Fitting a nanobody to a BrnT family toxin

How does a binder cover a greasy patch of protein while also satisfying the positive charges beside it? That is the problem posed by this site on a bacterial BrnT family toxin. Every structure and binding effect we discuss comes from computation, and none from measurement.

Here is the target: MDIELDTEKDAINRAKHGFPLALGLIVLENRVGDVADPREYVSEFGTEYRRLAFGMIGGRLFVCVYTMRGETYRLISVRKANKREQRTWLR

Here is the starting nanobody, numbered sequentially along its chain: QVQLVESGGGLVQSGDSLRLSCTASGRGSSLDLMGWYRQAPGKRRELVADIDLDGNTDYADSVKGRFTISRDNTKDTVYLQMNSLKPEDTAVYYCNALDFTLLTFYWGKGTQVTVSS

Computed backbone of the complex, before any changes:
């Protein structure tokens, strides 16, 4: 699996969520769900299409936001899943 | 390879307290997120609490106000102080650790906690 990590995005994710962005690799490798990000990233001249991957790291559900660049996964953020997300993906 | 060794489980009465400890040993670099999970017979393993290197904690709703997680980063040890124990807390308690550097996680073998009425 080819992934792309932006140093600035990694620093933001560490500050905001407390996790290195590289943990998204584990999420993607252990996906239990993968859906379109309901949030739109729209400018006057285009839309970035993001996806949410839901995957287990140990006994806990995490979320990795990513986009595709060709066949490469460009990781945007990684965080713990919230309670609603847990109810959705962890019966 | 990291080994997680739990201790402090046992048989106690409702209302009693217990303190669990979990110490990491072996080839590890950083155990960035450590925590406790529990599994009662016939149930899924569930998160009880976890704590990161900065001391940020997260608790299951069923234990908030009764259980306290803490860690000693100099000893690679995580603790779970369990107060006001109830029969519903009866389970095997497992230590878990996530290593952000190696992008891997570890489970302990578990310690039994039994709370009689």
């Amino acid at each position: 699996m080819d992934i792309e990590l932006d140093t600035e995005k990694d620093a933001i994710n560490r500050a905001k969520h407390g996790f290195p962005l590289a943990l998204g690799l584990i999420v993607l490798e252990n996906r239990v769900g993968d859906v379109a990000d309901p949030r739109e990233y729209v400018s006057e001249f285009g839309t970035e299409y993001r996806r949410l991957a839901f995957g287990m790291i140990g006994g806990r559900l995490f979320v990795c936001v990513y986009t595709m660049r060709g066949e490469t996964y460009r990781l945007i953020s990684v965080r713990k899943a919230n309670k609603r997300e847990q109810r959705t993906w962890l019966r | 390879q990291v080994q997680l060794v739990e201790s402090g489980g046992g048989l106690v009465q409702s209302g009693d307290s217990l303190r669990l400890s979990c110490t990491a040993s072996g080839r590890g670099s950083s155990l960035d997120l450590m925590g406790w999970y529990r599994q009662a017979p016939g149930k899924r393993r569930e998160l009880v609490a976890d704590i990161d290197l900065d001391g940020n904690t997260d608790y299951a709703d069923s234990v908030k106000g009764r259980f306290t997680i803490s860690r000693d980063n100099t000893k690679d040890t995580v603790y779970l102080q369990m107060n006001s124990l109830k029969p519903e807390d009866t389970a095997v308690y497992y230590c878990n650790a996530l290593d952000f550097t190696l992008l891997t996680f570890y489970w302990g073998k578990g310690t039994q906690v039994t709370v009689s009425s």

The nanobody's CDR3 loop covers the patch. Its Leu98 meets the toxin's Leu23 and Ile57, Phe100 meets Phe19, Pro20 and Leu23, Leu103 meets Ala22, Leu23 and Ile26, and Phe105 meets Ile57 and Gly58. In CDR2, Asp50 pairs with the toxin's Arg60 and Lys80, and Asp58 with Arg60. Each round mutates the working design, our best so far, and is judged against it.

The thing to know about L98N+F105L is that it greatly weakens the predicted interaction. Both residues originally touch the toxin's Ile57, and the variant finds no reliable docking. A polar asparagine among hydrocarbons is a plausible culprit, but the two mutations cannot be separated.

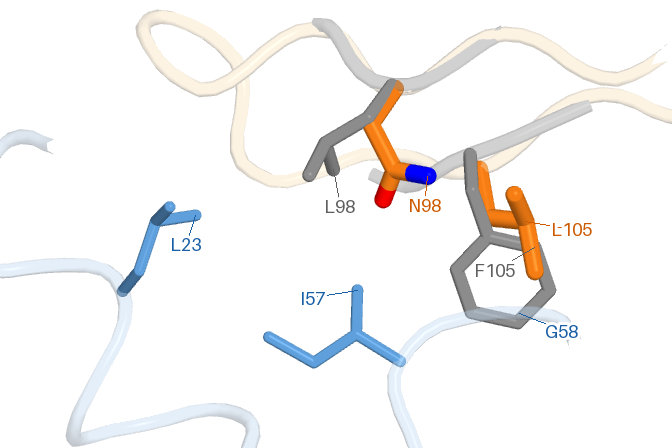
L98N+F105L overlaid on the earlier pose near target Leu23, Ile57 and Gly58, with old side chains gray, new ones orange and target residues blue. Dashes in these pictures mark polar contacts in a single prediction; a bond that most other predictions lack is treated as absent in the text.

With D58R+F105L in place, predicted binding falls steeply. The binder's Asp58 forms a salt bridge with the toxin's Arg60, and an arginine would probably repel that partner. The variant's placement is uncertain, and F105L may share the blame.

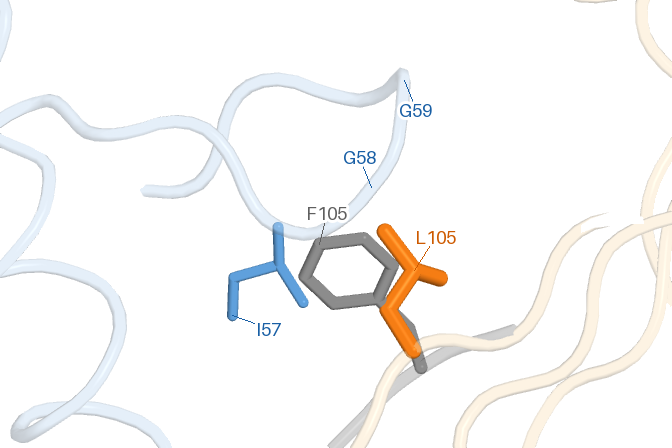
F105L overlaid on the earlier pose near target Ile57, Gly58 and Gly59.

In simulations, the L33F+F105T variant is predicted to bind more favorably than the working design. In CDR1, Leu33 only grazes the toxin's Phe19 and Lys80, whereas the larger Phe33 rests against Phe19. Thr105 keeps the contacts with target Ile57 and Gly58, and framework Leu47 gains one with Arg60. Aromatic packing may help, though neither mutation is isolated. We carry both forward.

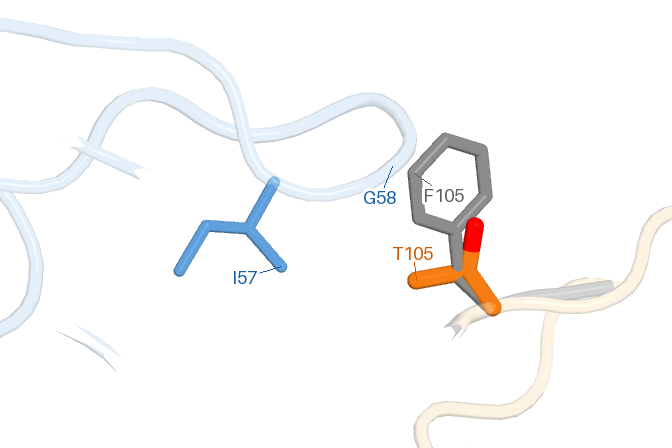
F105T beside target Ile57 and Gly58.

The binder is next altered by D58R+F100Y, and its predicted grip is greatly loosened. Asp58 by now bridges to both Arg60 and Lys80 on the toxin, so arginine sets like charges together. Tyrosine adds a hydroxyl to the ring covering target Phe19, Pro20 and Leu23. Either could explain why no dependable complex emerges.

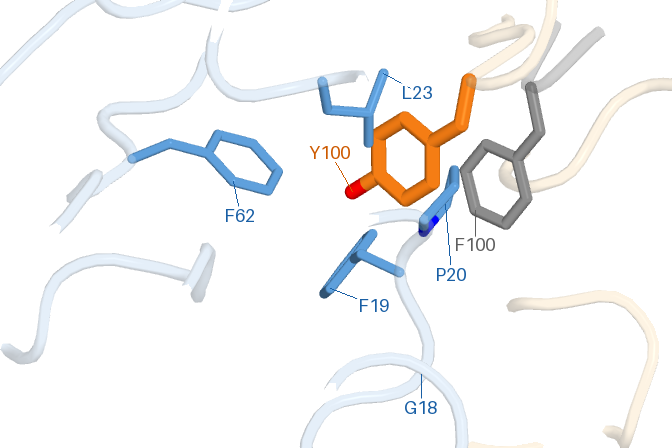
F100Y overlaid on the earlier pose near target Phe19, Pro20 and Leu23.

What F33W+D58W does is weaken the modelled interaction drastically. One tryptophan replaces the ring against the toxin's Phe19, and the other removes the charge serving its Arg60 and Lys80. The new contacts are unknown, so crowding and lost salt bridges both remain possible causes.

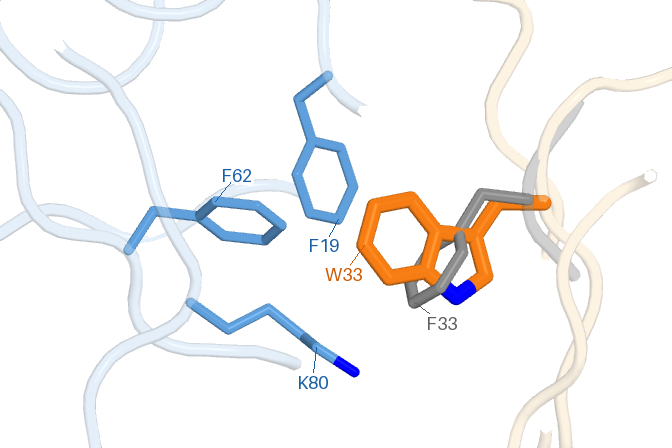
F33W overlaid on the earlier pose near target Phe19, Phe62 and Lys80.

With L103V+T105I, computed binding drops sharply, leaving no trustworthy pose. Valine may be too short to replace Leu103 against the toxin's Ala22, Leu23 and Ile26. Isoleucine may sit differently from threonine on its Ile57 and Gly58, though the larger phenylalanine fits there. Greasiness alone is apparently not enough.

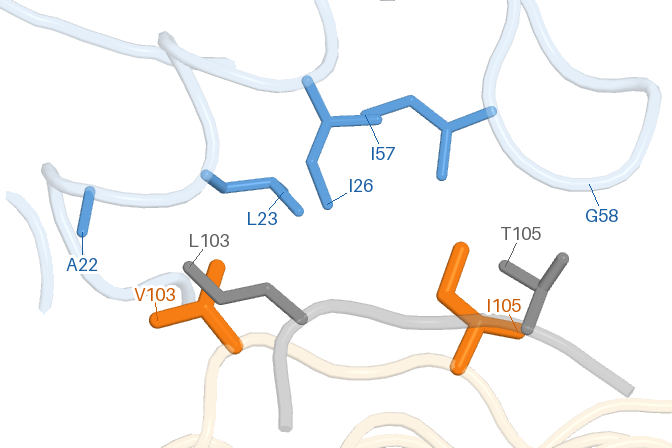
L103V+T105I with target Ala22, Leu23, Ile26, Ile57 and Gly58.

Simulated alone, F33W is predicted to bind far less favorably than the working design. Phe33 lies against the toxin's Phe19, but with tryptophan the binder cannot be placed with confidence. This single mutation suggests that the space accepts one ring and is too tight for two fused ones.

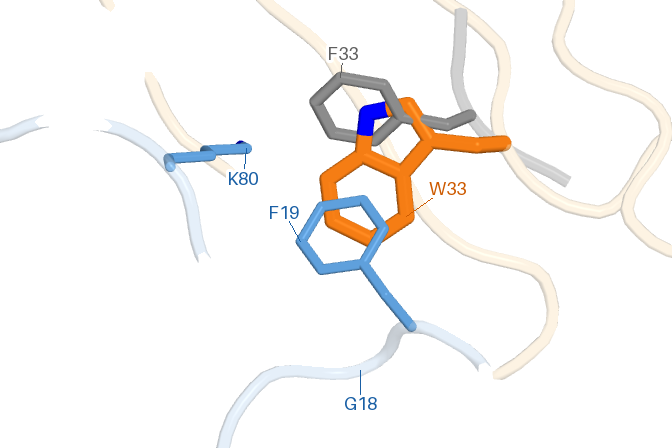
F33W near target Gly18, Phe19 and Lys80.

Now the binder receives D52N+D99S, and its predicted hold tightens. Neither position, in CDR2 and CDR3 respectively, touches the toxin steadily before or after. Two negative charges disappear, but the contacts do not explain the gain. Both mutations join the working design.

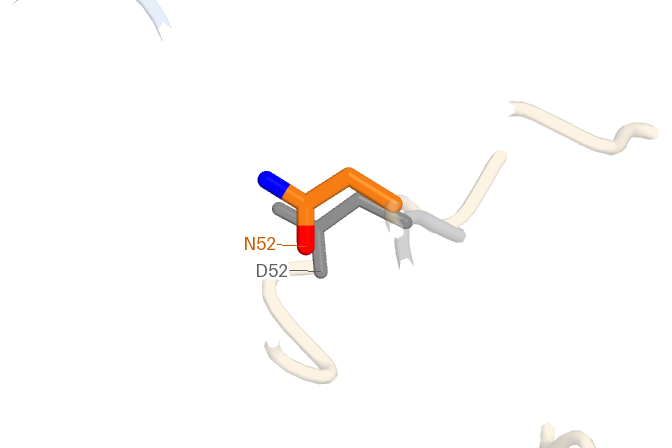
D52N, with no target residue close enough to draw.

The point about F33L+T105D is that it leaves the predicted interaction about the same. Leucine gives up the contact with the toxin's Phe19, and aspartate loses Ile57 while keeping Gly58. So those two contacts appear dispensable here, which cautions us against crediting the Phe33 ring alone for the earlier gain. We keep Phe33 and Thr105.

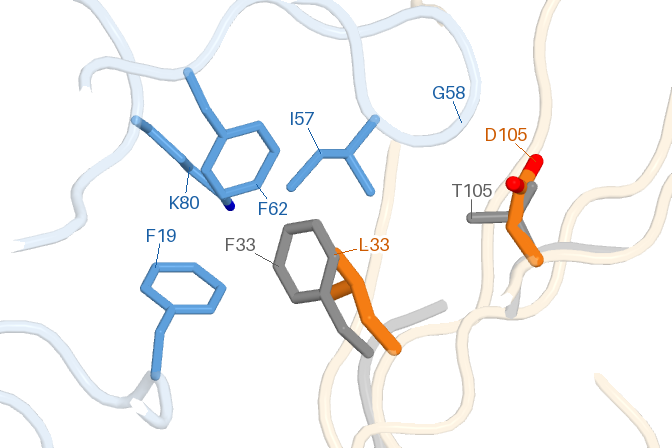
F33L+T105D near target Phe19, Ile57, Gly58 and Lys80.

With F33D+F100N in place, modelled binding falls a long way. Asp33 trades packing on the toxin's Phe19 for a salt bridge with Lys80. Asn100 hydrogen bonds to the backbone of target Gly18 and keeps Pro20, but leaves Phe19 and Leu23. Meanwhile, the binder's Asp58 loses Lys80, its Leu103 loses Ile26, and its Leu98 exchanges Ile57 for Phe19. The new polar bonds seem poor compensation for this disturbed interface.

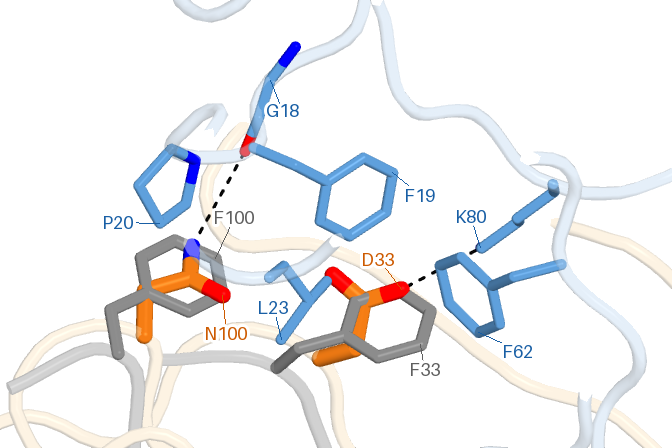
F33D+F100N near target Gly18, Phe19, Pro20, Leu23 and Lys80.

In simulations, S29F+T105D is computed to bind less favorably than the working design. Position 29 in CDR1 makes no lasting contact as either residue, and Asp105 again keeps the toxin's Gly58 but loses Ile57. Since T105D also appears in a pair that breaks even, we cannot simply blame the aspartate.

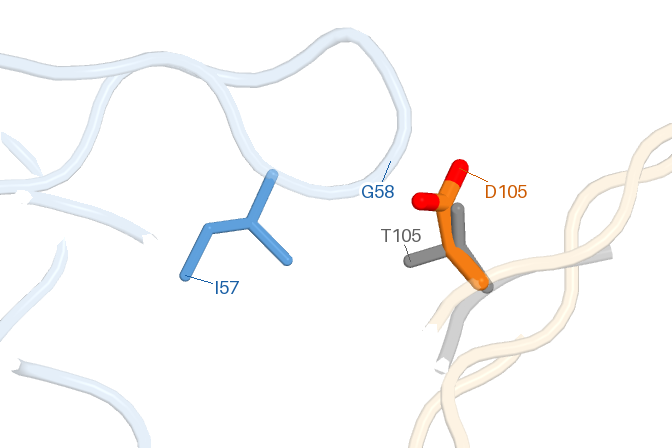
T105D beside target Ile57 and Gly58.

The binder is altered by F33R+F100D, and its computed grip is severely loosened. Two rings that touch the toxin's Phe19 become charged groups, and no stable arrangement is found. Burying charges against that hydrophobic surface is probably costly.

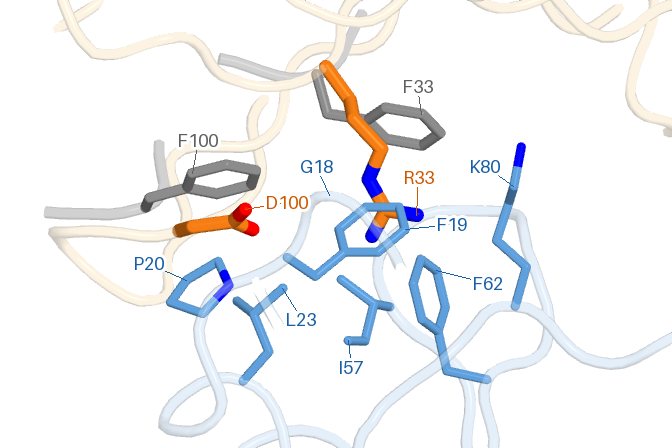
F33R+F100D overlaid on the earlier pose near target Phe19, Pro20, Leu23 and Lys80.

The thing about F100L is that it greatly weakens the predicted interaction. Phe100 spans the toxin's Phe19, Pro20 and Leu23, while the leucine variant has no convincing fit. Leucine is also hydrophobic, so the ring's size and flat shape seem to matter.

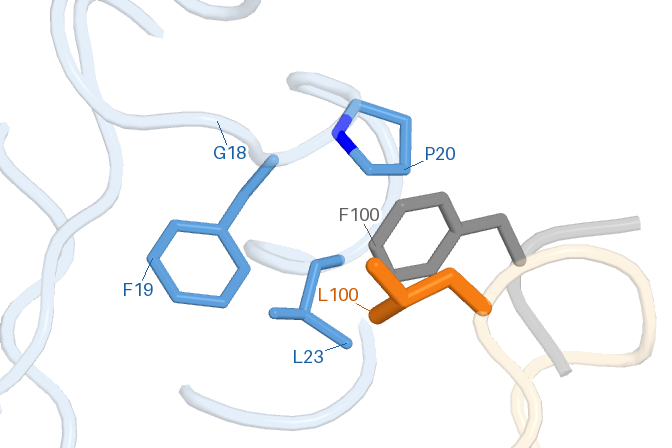
F100L near target Gly18, Phe19, Pro20 and Leu23.

With L53Y in place, predicted binding rises. Leu53 in CDR2 has no steady contact, and tyrosine just brushes the toxin's Arg14 and Gly18. However, the binder's Asn52 now hydrogen bonds to the Gly18 backbone, and its Phe33 reaches Lys80. Tyrosine may therefore act largely by settling its neighbors. We carry it forward.

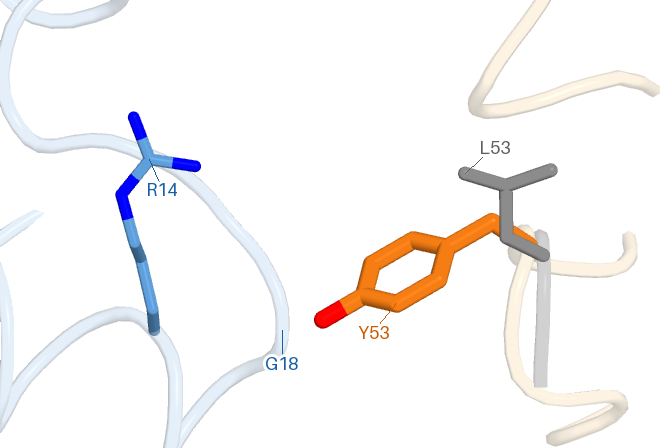
L53Y beside target Arg14 and Gly18.

In simulations, the L98M variant is predicted to bind less favorably than the working design. Methionine keeps leucine's contacts with the toxin's Leu23 and Ile57 and adds Phe62. Yet the binder loses the Asn52 hydrogen bond, the Phe33 contact with Lys80, and the packing of its Arg44 against target Arg91. Perhaps the longer side chain nudges the whole nanobody out of position.

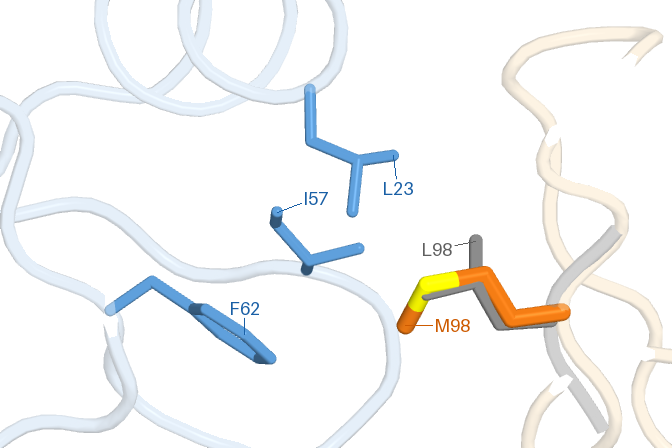
L98M with target Leu23, Ile57 and Phe62.

The binder is altered by L98R+F100L, and its modelled grip is much loosened, with no reliable docking. Arginine brings charge to the toxin's Leu23 and Ile57, but F100L already causes a large predicted loss alone, so arginine's share is unknown.

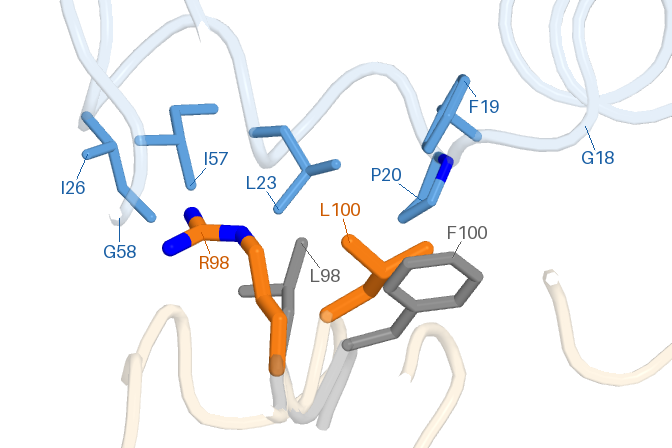
L98R+F100L overlaid on the earlier pose near target Phe19, Pro20, Leu23 and Ile57.

The best design carries L33F+D52N+L53Y+D99S+F105T. It has a confidently modelled interface and is predicted to bind far better than the start.

Here is its sequence: QVQLVESGGGLVQSGDSLRLSCTASGRGSSLDFMGWYRQAPGKRRELVADINYDGNTDYADSVKGRFTISRDNTKDTVYLQMNSLKPEDTAVYYCNALSFTLLTTYWGKGTQVTVSS

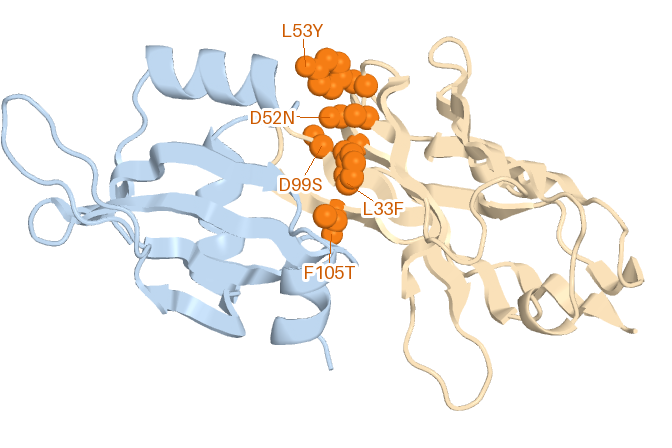
The final complex, with the target pale blue, the binder pale orange and the mutated side chains as orange spheres.

So what does this toxin want? The predictions favor a closely fitted hydrophobic center, with the binder's Phe100, Leu98 and Leu103 surrounding target Leu23. They favor keeping Asp50 and Asp58 opposite the toxin's Arg60 and Lys80, and the final model adds a bridge from framework Asp61 to Lys83. Framework Tyr37 and Trp107 cover the toxin's loop at Gly58 and Gly59.

At the binder's edges, the predictions favor Tyr53 beside a hydrogen-bonding Asn52, with Ser99, Phe33 and Thr105 supported only in combination. They disfavor tryptophan at 33, methionine at 98 and leucine at 100. On the evidence of paired mutations, they also argue against losing the acid at 58, shortening Leu103, or putting polar or charged groups at 98 and 100.